Q: What surface does this nanobody cover on its target, the outer-membrane lipoprotein LolB from Alteromonas?

Target: MQLRWIFLTLGLLLLSACSTLPSGPDTAVNLPAQLQALERVTHWKAQGKIAFRDSTQALSANLIWRTQQPEFHFRMTNLLGITLVDLQVTEQLSTLKSNDKTYTDTDPAELISRTTGWEIPVAQLLNWMKGLPGKGDKYSFTEQGLVDRLTPNCADCTNWQVNYDNYGDVEGVWLPHSLTLTQTDNPDTFIKIRIDRWTLN

Starting binder: EVQLLESGGGLVQPGGSLRLSCAASGRTISNFALAWFRQAPGKERELVSEITDTGFTLYADSVKGRFTISRDNSKNTLYLQMNSLKPEDTAVYYCNAERLGSGGNEEYWGQGTLVTVSS

The two are predicted to dock like this:
């Protein structure tokens, strides 16, 4: 009896001690100023978790993403810290390492498609991570004026939808800490990204 | 505990070159991301270049093509080769070592080395 209550209490304390997602601004945000600030954010690091889900399975990994746009280093690791995917993208070449094999391509989307079978819109992800719409994208807003849903309008990505949540103030810029990417023609399949920490400089 | 010590700063004419070094002690830094930052008088500290534990490099636009970052894990040392130096490159240059982890992050800074580009 008492030991059971101690474990429950300790479990609740551990959940409270884990990172908590931000709840967003309390007051309206100046969206034009916010979008200008997002365009100036070209160097960023994101640390968190990524999950892939379909009707038969769910996979999750730790994520470390380092970017000086348009170049980046994306790494997924398991709970033991073992690298599952290491993707390095430069303007000239993309390199993916997985299962002790190395793959290259000048187009990172082709590299991922060829090695995994997944059609991921890599070229757009850098701005989607920040909540920054591209030219011609359709989007909607939270009550406070931040982008909460984005429907891309690019040739290779019209079947995607991005939902944003948990905006936090990061060095004076509002950045999403939760992203859900879904395919409109396959809604049981989606990608969830939780960002525990953004670093901008 | 990691201690970082920069060296190689000095006075150089425009168009000249310098090579900065950052020696790490206390622990090996082979699994750290390493970086150079700089701070000019009256300005905020800014990233110059970064090299990951796997050797991937990133450069600020203002130095791309002129500066080259490298690391030698066997010597526990980070380098910055600075070519075609401009007066705008005048700053204190800082070494940074960073390891990001799910349970917490580690970060260490050096004391800095002054680079002055002037005729």
């Amino acid at each position: 009896m008492q030991l059971r209550w101690i474990f429950l209490t300790l479990g609740l304390l551990l959940l409270s001690a884990c990172s908590t997602l931000p709840s967003g601004p309390d007051t309206a945000v100046n969206l034009p100023a916010q979008l200008q600030a997002l365009e100036r954010v070209t160097h960023w690091k994101a640390q968190g978790k990524i999950a892939f889900r379909d009707s038969t399975q769910a996979l999750s990994a730790n994520l470390i993403w380092r970017t000086q746009q348009p170049e980046f280093h994306f790494r997924m690791t398991n709970l033991l810290g073992i690298t599952l995917v290491d993707l390095q993208v430069t303007e000239q070449l993309s390199t993916l390492k997985s299962n002790d094999k190395t793959y290259t391509d000048t187009d990172p989307a082709e590299l991922i498609s060829r090695t995994t079978g997944w059609e991921i819109p890599v070229a757009q992800l850098l701005n989607w991570m920040k909540g920054l719409p591209g030219k011609g994208d359709k989007y909607s807003f939270t009550e406070q004026g931040l982008v909460d849903r984005l429907t891309p309008n690019c040739a290779d990505c019209t079947n995607w939808q991005v939902n944003y949540d948990n905006y936090g103030d990061v060095e004076g810029v509002w950045l999403p800490h939760s992203l859900t990417l879904t395919q409109t023609d396959n809604p049981d399949t989606f990608i969830k990204i939780r960002i525990d920490r953004w670093t901008l400089n | 505990e990691v201690q970082l010590l920069e060296s190689g700063g000095g006075l150089v004419q425009p168009g000249g070159s310098l090579r900065l070094s950052c020696a790490a002690s206390g622990r090996t830094i082979s699994n750290f991301a390493l970086a150079w930052f700089r701070q000019a008088p009256g300005k905020e500290r800014e990233l110059v270049s970064e090299i990951t534990d796997t050797g991937f490099t990133l450069y600020a636009d203002s130095v791309k093509g002129r500066f080259t970052i490298s690391r030698d894990n066997s010597k526990n040392t980070l380098y910055l080769q600075m070519n075609s130096l401009k007066p705008e490159d005048t700053a204190v240059y800082y070494c940074n070592a960073e390891r990001l982890g799910s349970g917490g992050n580690e970060e260490y800074w050096g004391q800095g080395t002054l680079v002055t580009v002037s005729s």

A: It covers a face made mostly of β-strands. Binder CDR2 lies across the target's R66, E71, H73, R75 and Q88, while CDR3 reaches K45, Q47, I64 and R66. Numbering runs sequentially along each chain, with no antibody scheme. Every structure and binding effect here is computed by a prediction model, not measured.

Q: Each candidate alters the parent sequence, the best binder so far. Binder L58 rests against target R66, T67, Q68 and E71, Y59 grazes Q68, and N105 hydrogen-bonds to Q47. Do L58I, Y59G and N105D leave predicted binding unchanged?

A: No, it drops sharply. The model cannot place this candidate reliably, so no contacts explain the loss. Glycine may loosen the end of CDR2, but any of the substitutions could be responsible.

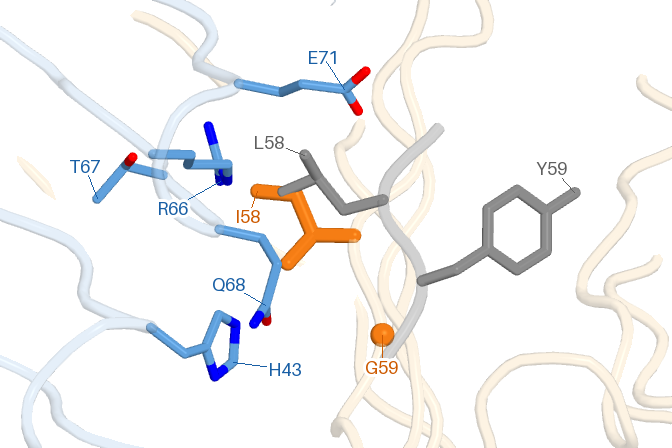
L58I and Y59G near target R66, T67, Q68 and E71, with old side chains gray, new ones orange and target residues blue. Dashes in these pictures mark polar contacts in a single prediction; some don't hold up in repeat predictions, and the text doesn't count them.

Q: Say we put T52I into CDR2, where threonine touches target H73. Predicted gain, loss or no real change?

A: No real change, so the parent stays. Isoleucine still meets H73, suggesting the hydroxyl is dispensable. Binder E50 loses its salt bridge to target K45, and N105 its hydrogen bond to Q47, at no evident net cost.

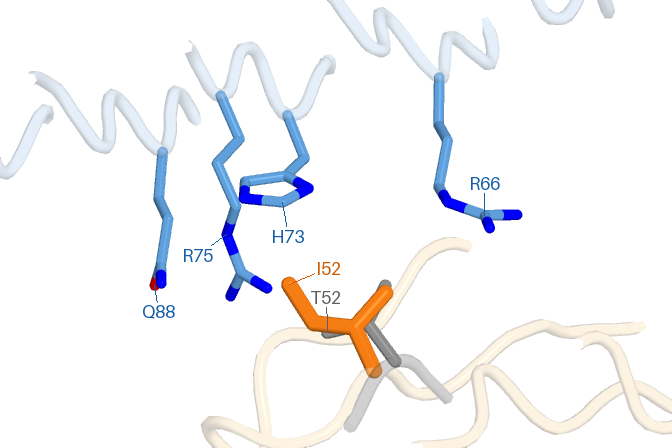
T52I beside target R66, H73, R75 and Q88.

Q: Binder D53 forms a salt bridge with target R75, and Y59 brushes Q68. Do D53Q and Y59L push predicted affinity up or down?

A: Far down, with no trustworthy binding arrangement. Glutamine lacks the charge that pairs with R75, a plausible cause, though Y59L may contribute.

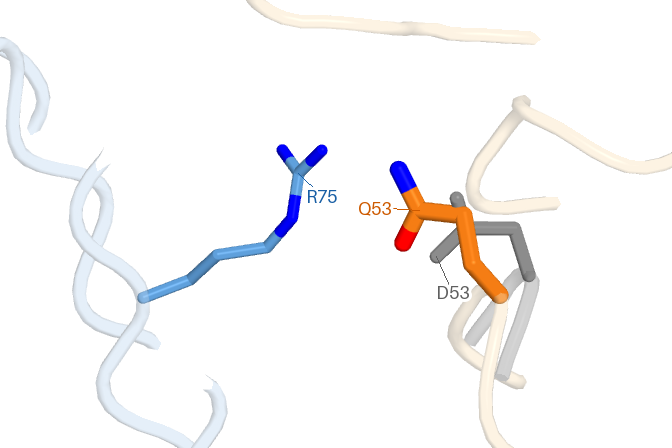
D53Q beside target R75.

Q: Consider D53Y, L58M and S102A. Binder D53 pairs with target R75, L58 covers R66, T67, Q68 and E71, and S102 skims N62. Is this a predicted gain or loss?

A: Seemingly a large loss, and the docking is too uncertain to read. Removing the acid opposite R75 is again a suspect, but the substitutions cannot be judged separately.

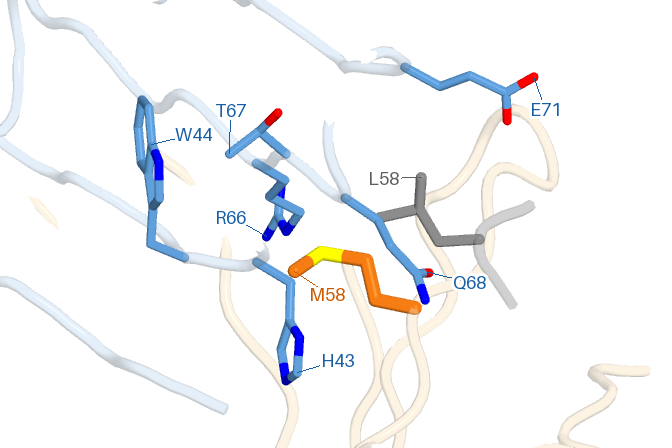
L58M near target R66, T67, Q68 and E71.

Q: Binder Y59 only grazes target Q68, while G103 and E107 in CDR3 make no lasting contact. Would Y59R, G103E and E107Q make modelled binding worse or better?

A: Better, and this becomes the parent sequence. R59 forms a salt bridge with target E71, which binder K64 gives up, and binder E50 gains a hydrogen bond to H43. E103 and Q107 make no steady contact, so the new charge pair is the likeliest explanation, though it is not isolated.

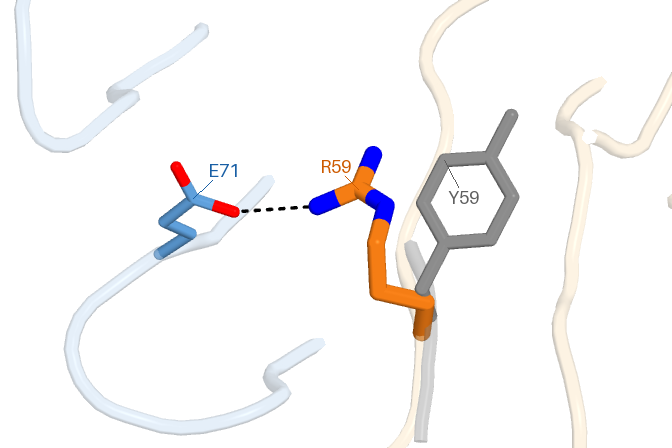
Y59R beside target E71.

Q: Binder D53 pairs with target R75, and L100 lies against Q47, I64 and R66. Is predicted binding enhanced by D53E with L100Y?

A: No, diminished. E53 reaches both R75 and R66, but Y100 leaves R66 and binder E98 loses its salt bridge there. Hydrogen bonds from binder E50 to H43 and N105 to Q47 also go. The larger side chains may disrupt the network around R66.

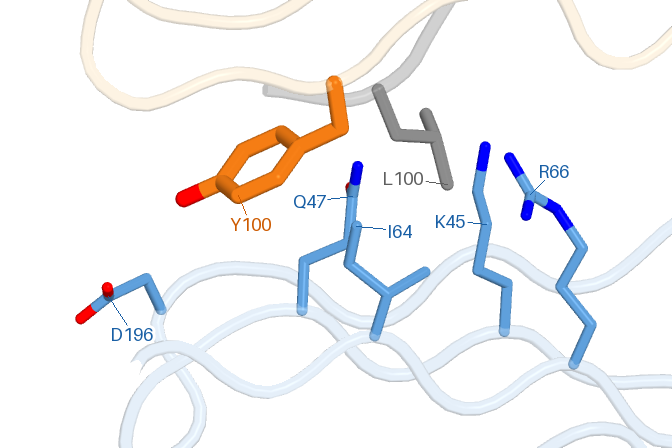
L100Y near target K45, Q47, I64 and R66.

Q: Binder T52 now lightly touches target R66 and H73, R59 pairs with E71, and E98 with K45 and R66. Do T52I, R59S and E98W leave predicted binding unchanged?

A: No, it falls steeply, and no dependable complex emerges. T52I alone is tolerated in the starting binder, so suspicion falls on removing the charges at 59 and 98, or on tryptophan's bulk.

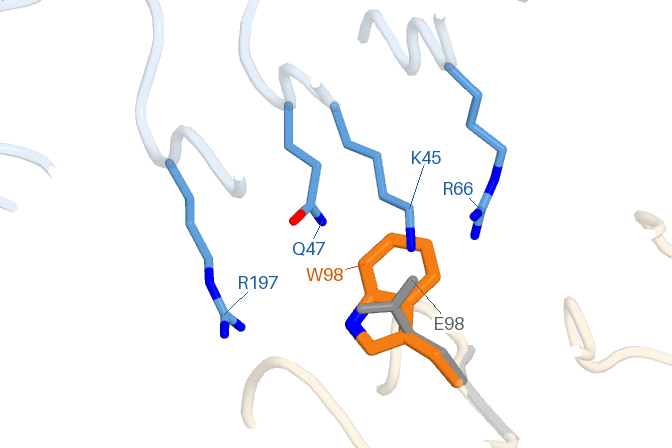
E98W, laid onto the parent's pose, near target K45, Q47, R66 and R197.

Q: Say we introduce T54R, where the CDR2 threonine hydrogen-bonds to target Q88. Predicted gain, loss or no real change?

A: Loss. Arginine touches target H73, hydrogen-bonds to T83 and forms a salt bridge with D86, but gives up Q88 and brings positive charge close to R75. That repulsion and the lost bond probably outweigh the additions.

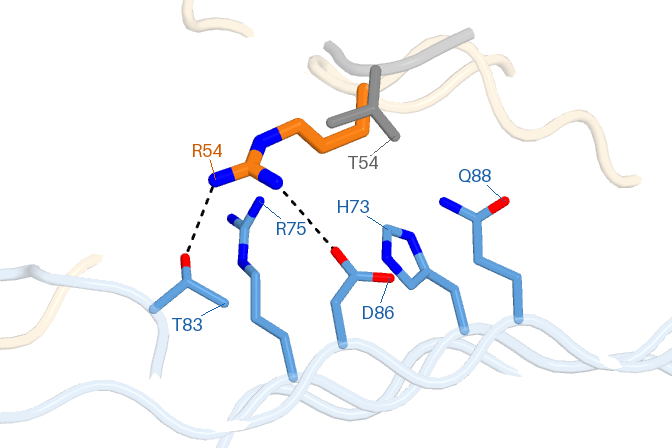
R54 from the T54R substitution among target H73, R75, T83, D86 and Q88.

Q: Binder L58 sits on target R66, T67, Q68 and E71, and R59 pairs with E71. Do L58F and R59Y move predicted affinity up or down?

A: Far down, and the binder shifts. F58 meets R66 and H73, while Y59 trades the salt bridge for a backbone hydrogen bond with Q68. CDR3 gains contacts, but binder L47 and E50 leave target H43, and F56 leaves V89. The rigid ring at 58 may fit poorly, compounding the lost charge.

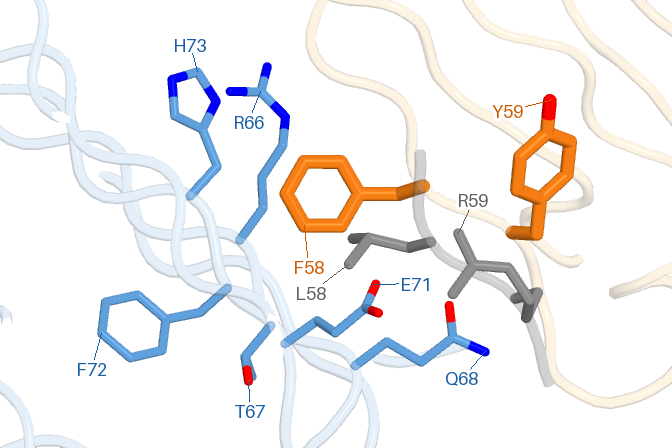
L58F and R59Y near target R66, Q68, E71 and H73.

Q: What about L58M alone, at that same patch of target R66, T67, Q68 and E71? A predicted gain or loss?

A: Seemingly a gain, and M58 joins the parent sequence. Methionine keeps those neighbours and binder framework residue L47 now reaches Q68, although binder E50 loses its bridge to K45. A flexible, unbranched chain may settle better here. The earlier loss involving L58M therefore probably comes from its companion substitutions.

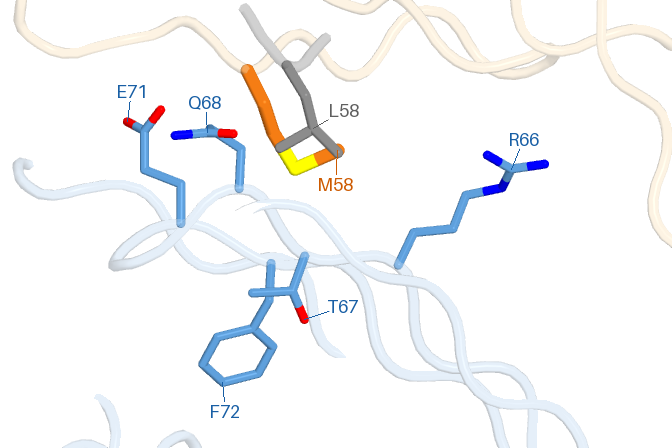
L58M against target R66, T67, Q68, E71 and F72.

Q: In CDR3, E98 bridges to target K45 and R66, and G104 just brushes R197. Would E98D with G104Y make modelled binding worse or better?

A: Better, and both are carried forward. D98 keeps the salt bridges, and Y104 makes a backbone hydrogen bond with target Q47. Binder N105 now lies against R197, and Q107 hydrogen-bonds to N201. The loop may sit more snugly, but neither substitution can take the credit alone.

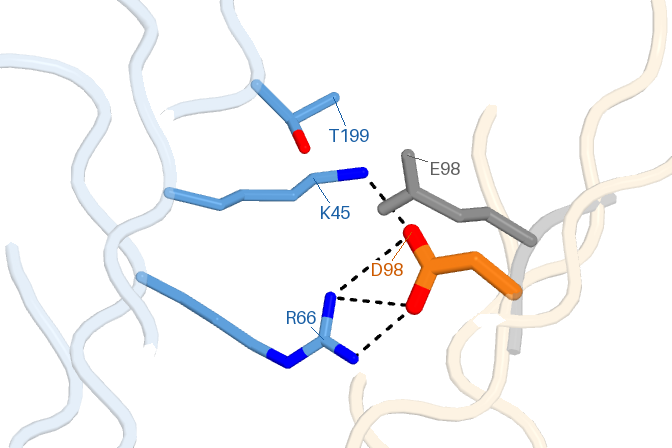
E98D near target K45, R66 and T199.

Q: Binder N105 rests on target R197. Is predicted binding enhanced by N105Q?

A: No, essentially unaltered, and N105 stays. Glutamine keeps R197 and adds a hydrogen bond to target T199, which may only repay the cost of displacing water and ordering a longer side chain.

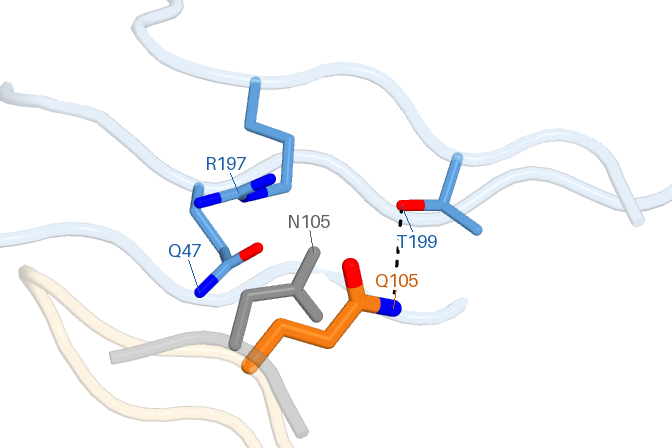
N105Q near target Q47, R197 and T199.

Q: Binder T52 touches target H73, D53 pairs with R75, and G101 makes a backbone hydrogen bond to Q47. Do T52N, D53E and G101L leave predicted binding unchanged?

A: No, it goes down heavily. N52 hydrogen-bonds to H73, and E53 and L101 keep the old interactions, but binder L100 comes away from Q47 and R66. Replacing glycine may strain CDR3, although D53E also features in an earlier loss.

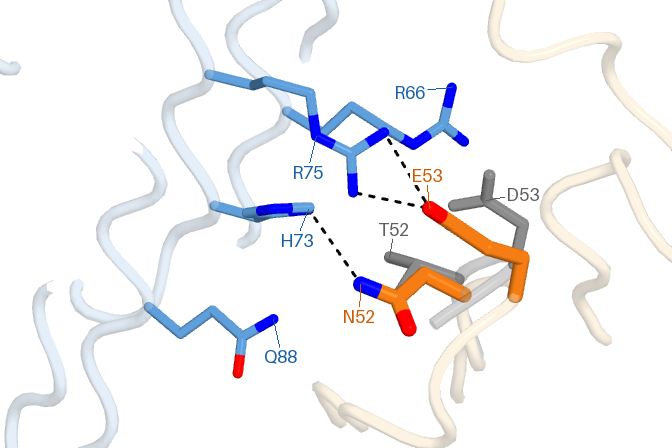
T52N and D53E near target R66, H73, R75 and Q88.

Q: Say we make E50D, where the CDR2 glutamate hydrogen-bonds to target H43 and pairs with R66. Predicted gain, loss or no real change?

A: A large loss. Aspartate keeps R66 but drops H43. Binder F56 also loses F72 and V89, and L100 loses Q47. With the charge conserved, reach is the likely issue: the shorter acid seems to unsettle both loops.

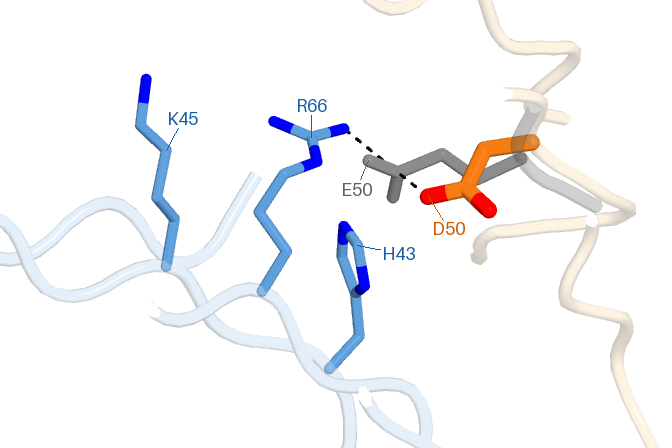
E50D near target H43, K45 and R66.

Q: Binder S102 in CDR3 now sits against target N62. Does S102L push predicted affinity up or down?

A: Neither direction, it seems, so serine stays. Leucine touches the same polar residue, which probably offers little reward for extra hydrophobic surface.

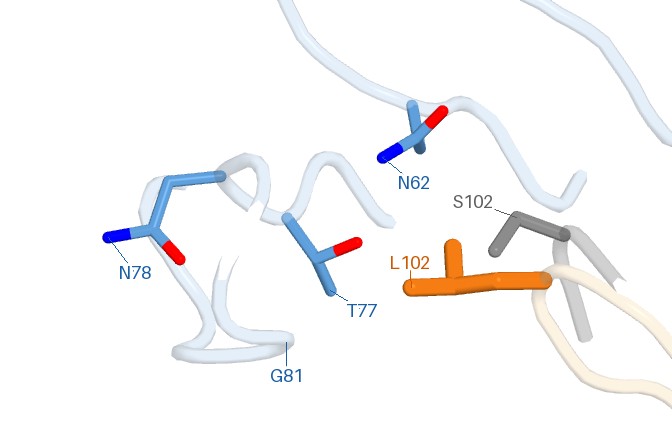
S102L near target N62, T77, N78 and G81.

Q: Binder S102 meets target N62, Y104 has its backbone bond with Q47, and N105 lies on R197. Are S102K, Y104T and N105G a predicted gain or loss?

A: Seemingly a loss. K102 only grazes Q47, T104 only grazes R197, and G105 holds no steady contact. Loosening this whole stretch of CDR3 probably explains it, with no single culprit identifiable.

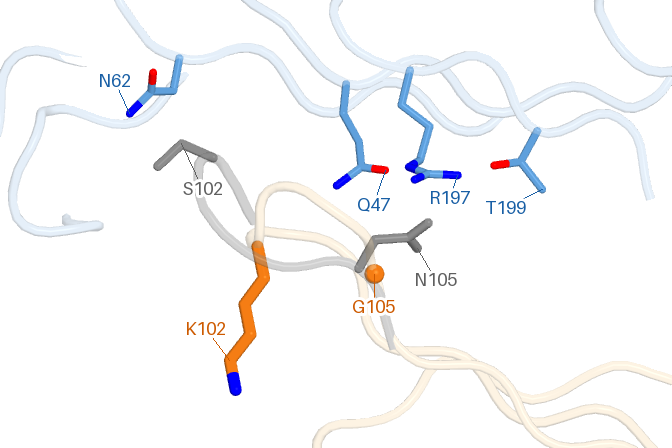
S102K and N105G near target Q47, N62, R197 and T199.

Q: Would Y104V alone, at the residue making that backbone bond with target Q47, make modelled binding worse or better?

A: Neither, and tyrosine stays. Valine loses the bond and merely skims target R197, so neither the ring nor that bond appears essential. This hints that E98D matters in the earlier gain, or that simply replacing glycine helps.

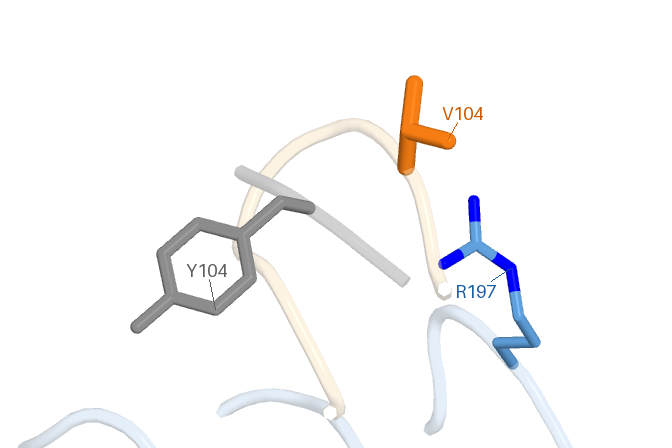
Y104V beside target R197.

Q: Binder M58 covers target R66, T67, Q68, E71 and now F72. L100 lies against K45, Q47 and R66, and S102 against N62. Is predicted binding enhanced by M58L, L100P and S102V?

A: No, greatly diminished. L58 misses F72, P100 touches only I64, V102 loses steady contact, and binder G101 loses its backbone bond to Q47. Proline probably distorts CDR3, while M58L undoes an earlier gain, but their shares are unknown.

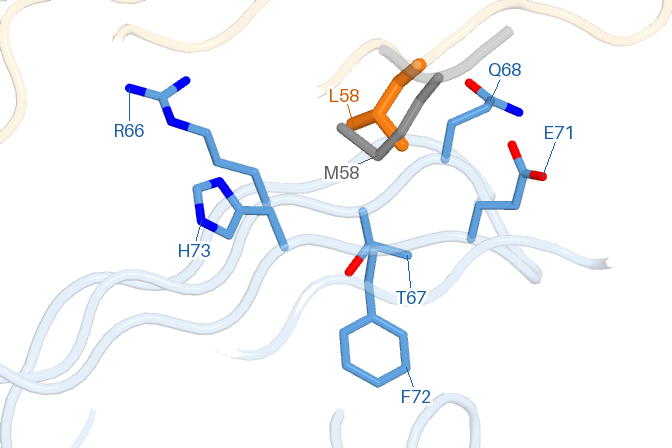
M58L near target R66, T67, Q68, E71 and F72.

Q: Which design is best overall?

A: The parent sequence carrying L58M, Y59R, E98D, G103E, G104Y and E107Q. It is predicted to bind far better than the start, with a confidently modelled interface.

Best design: EVQLLESGGGLVQPGGSLRLSCAASGRTISNFALAWFRQAPGKERELVSEITDTGFTMRADSVKGRFTISRDNSKNTLYLQMNSLKPEDTAVYYCNADRLGSEYNEQYWGQGTLVTVSS

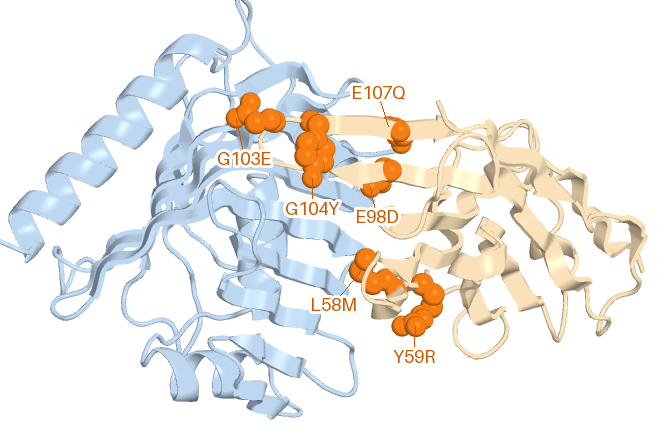
The whole complex, with the target pale blue, the binder pale orange and side chains that differ from the start as orange spheres.

Q: What does this target want from a binder?

A: The predictions favor well-placed acids facing its basic strands: binder E50 against target R66 and H43, D53 against R75, and D98 against K45 and R66. Length matters most clearly at 50, where glutamate is much preferred. Every candidate replacing D53 fares worse, though each carries other substitutions. Binder R59 supplies the opposite charge for target E71.

Around these, the predictions favor flexible methionine at binder position 58, and retain T54 bonded to target Q88, the untested aromatic F56 over F72, H73 and V89, and L100 and G101 against Q47. Binder positions 52, 102, 104 and 105 each tolerate the single substitution tried, without benefit.

They argue against shortening E50 or placing arginine at 54 near target R75. Less certainly, since these come in combinations, they disfavor removing the charges at 53, 59 or 98, an aromatic ring at 58, and bulk or proline in place of L100 or bulk in place of G101.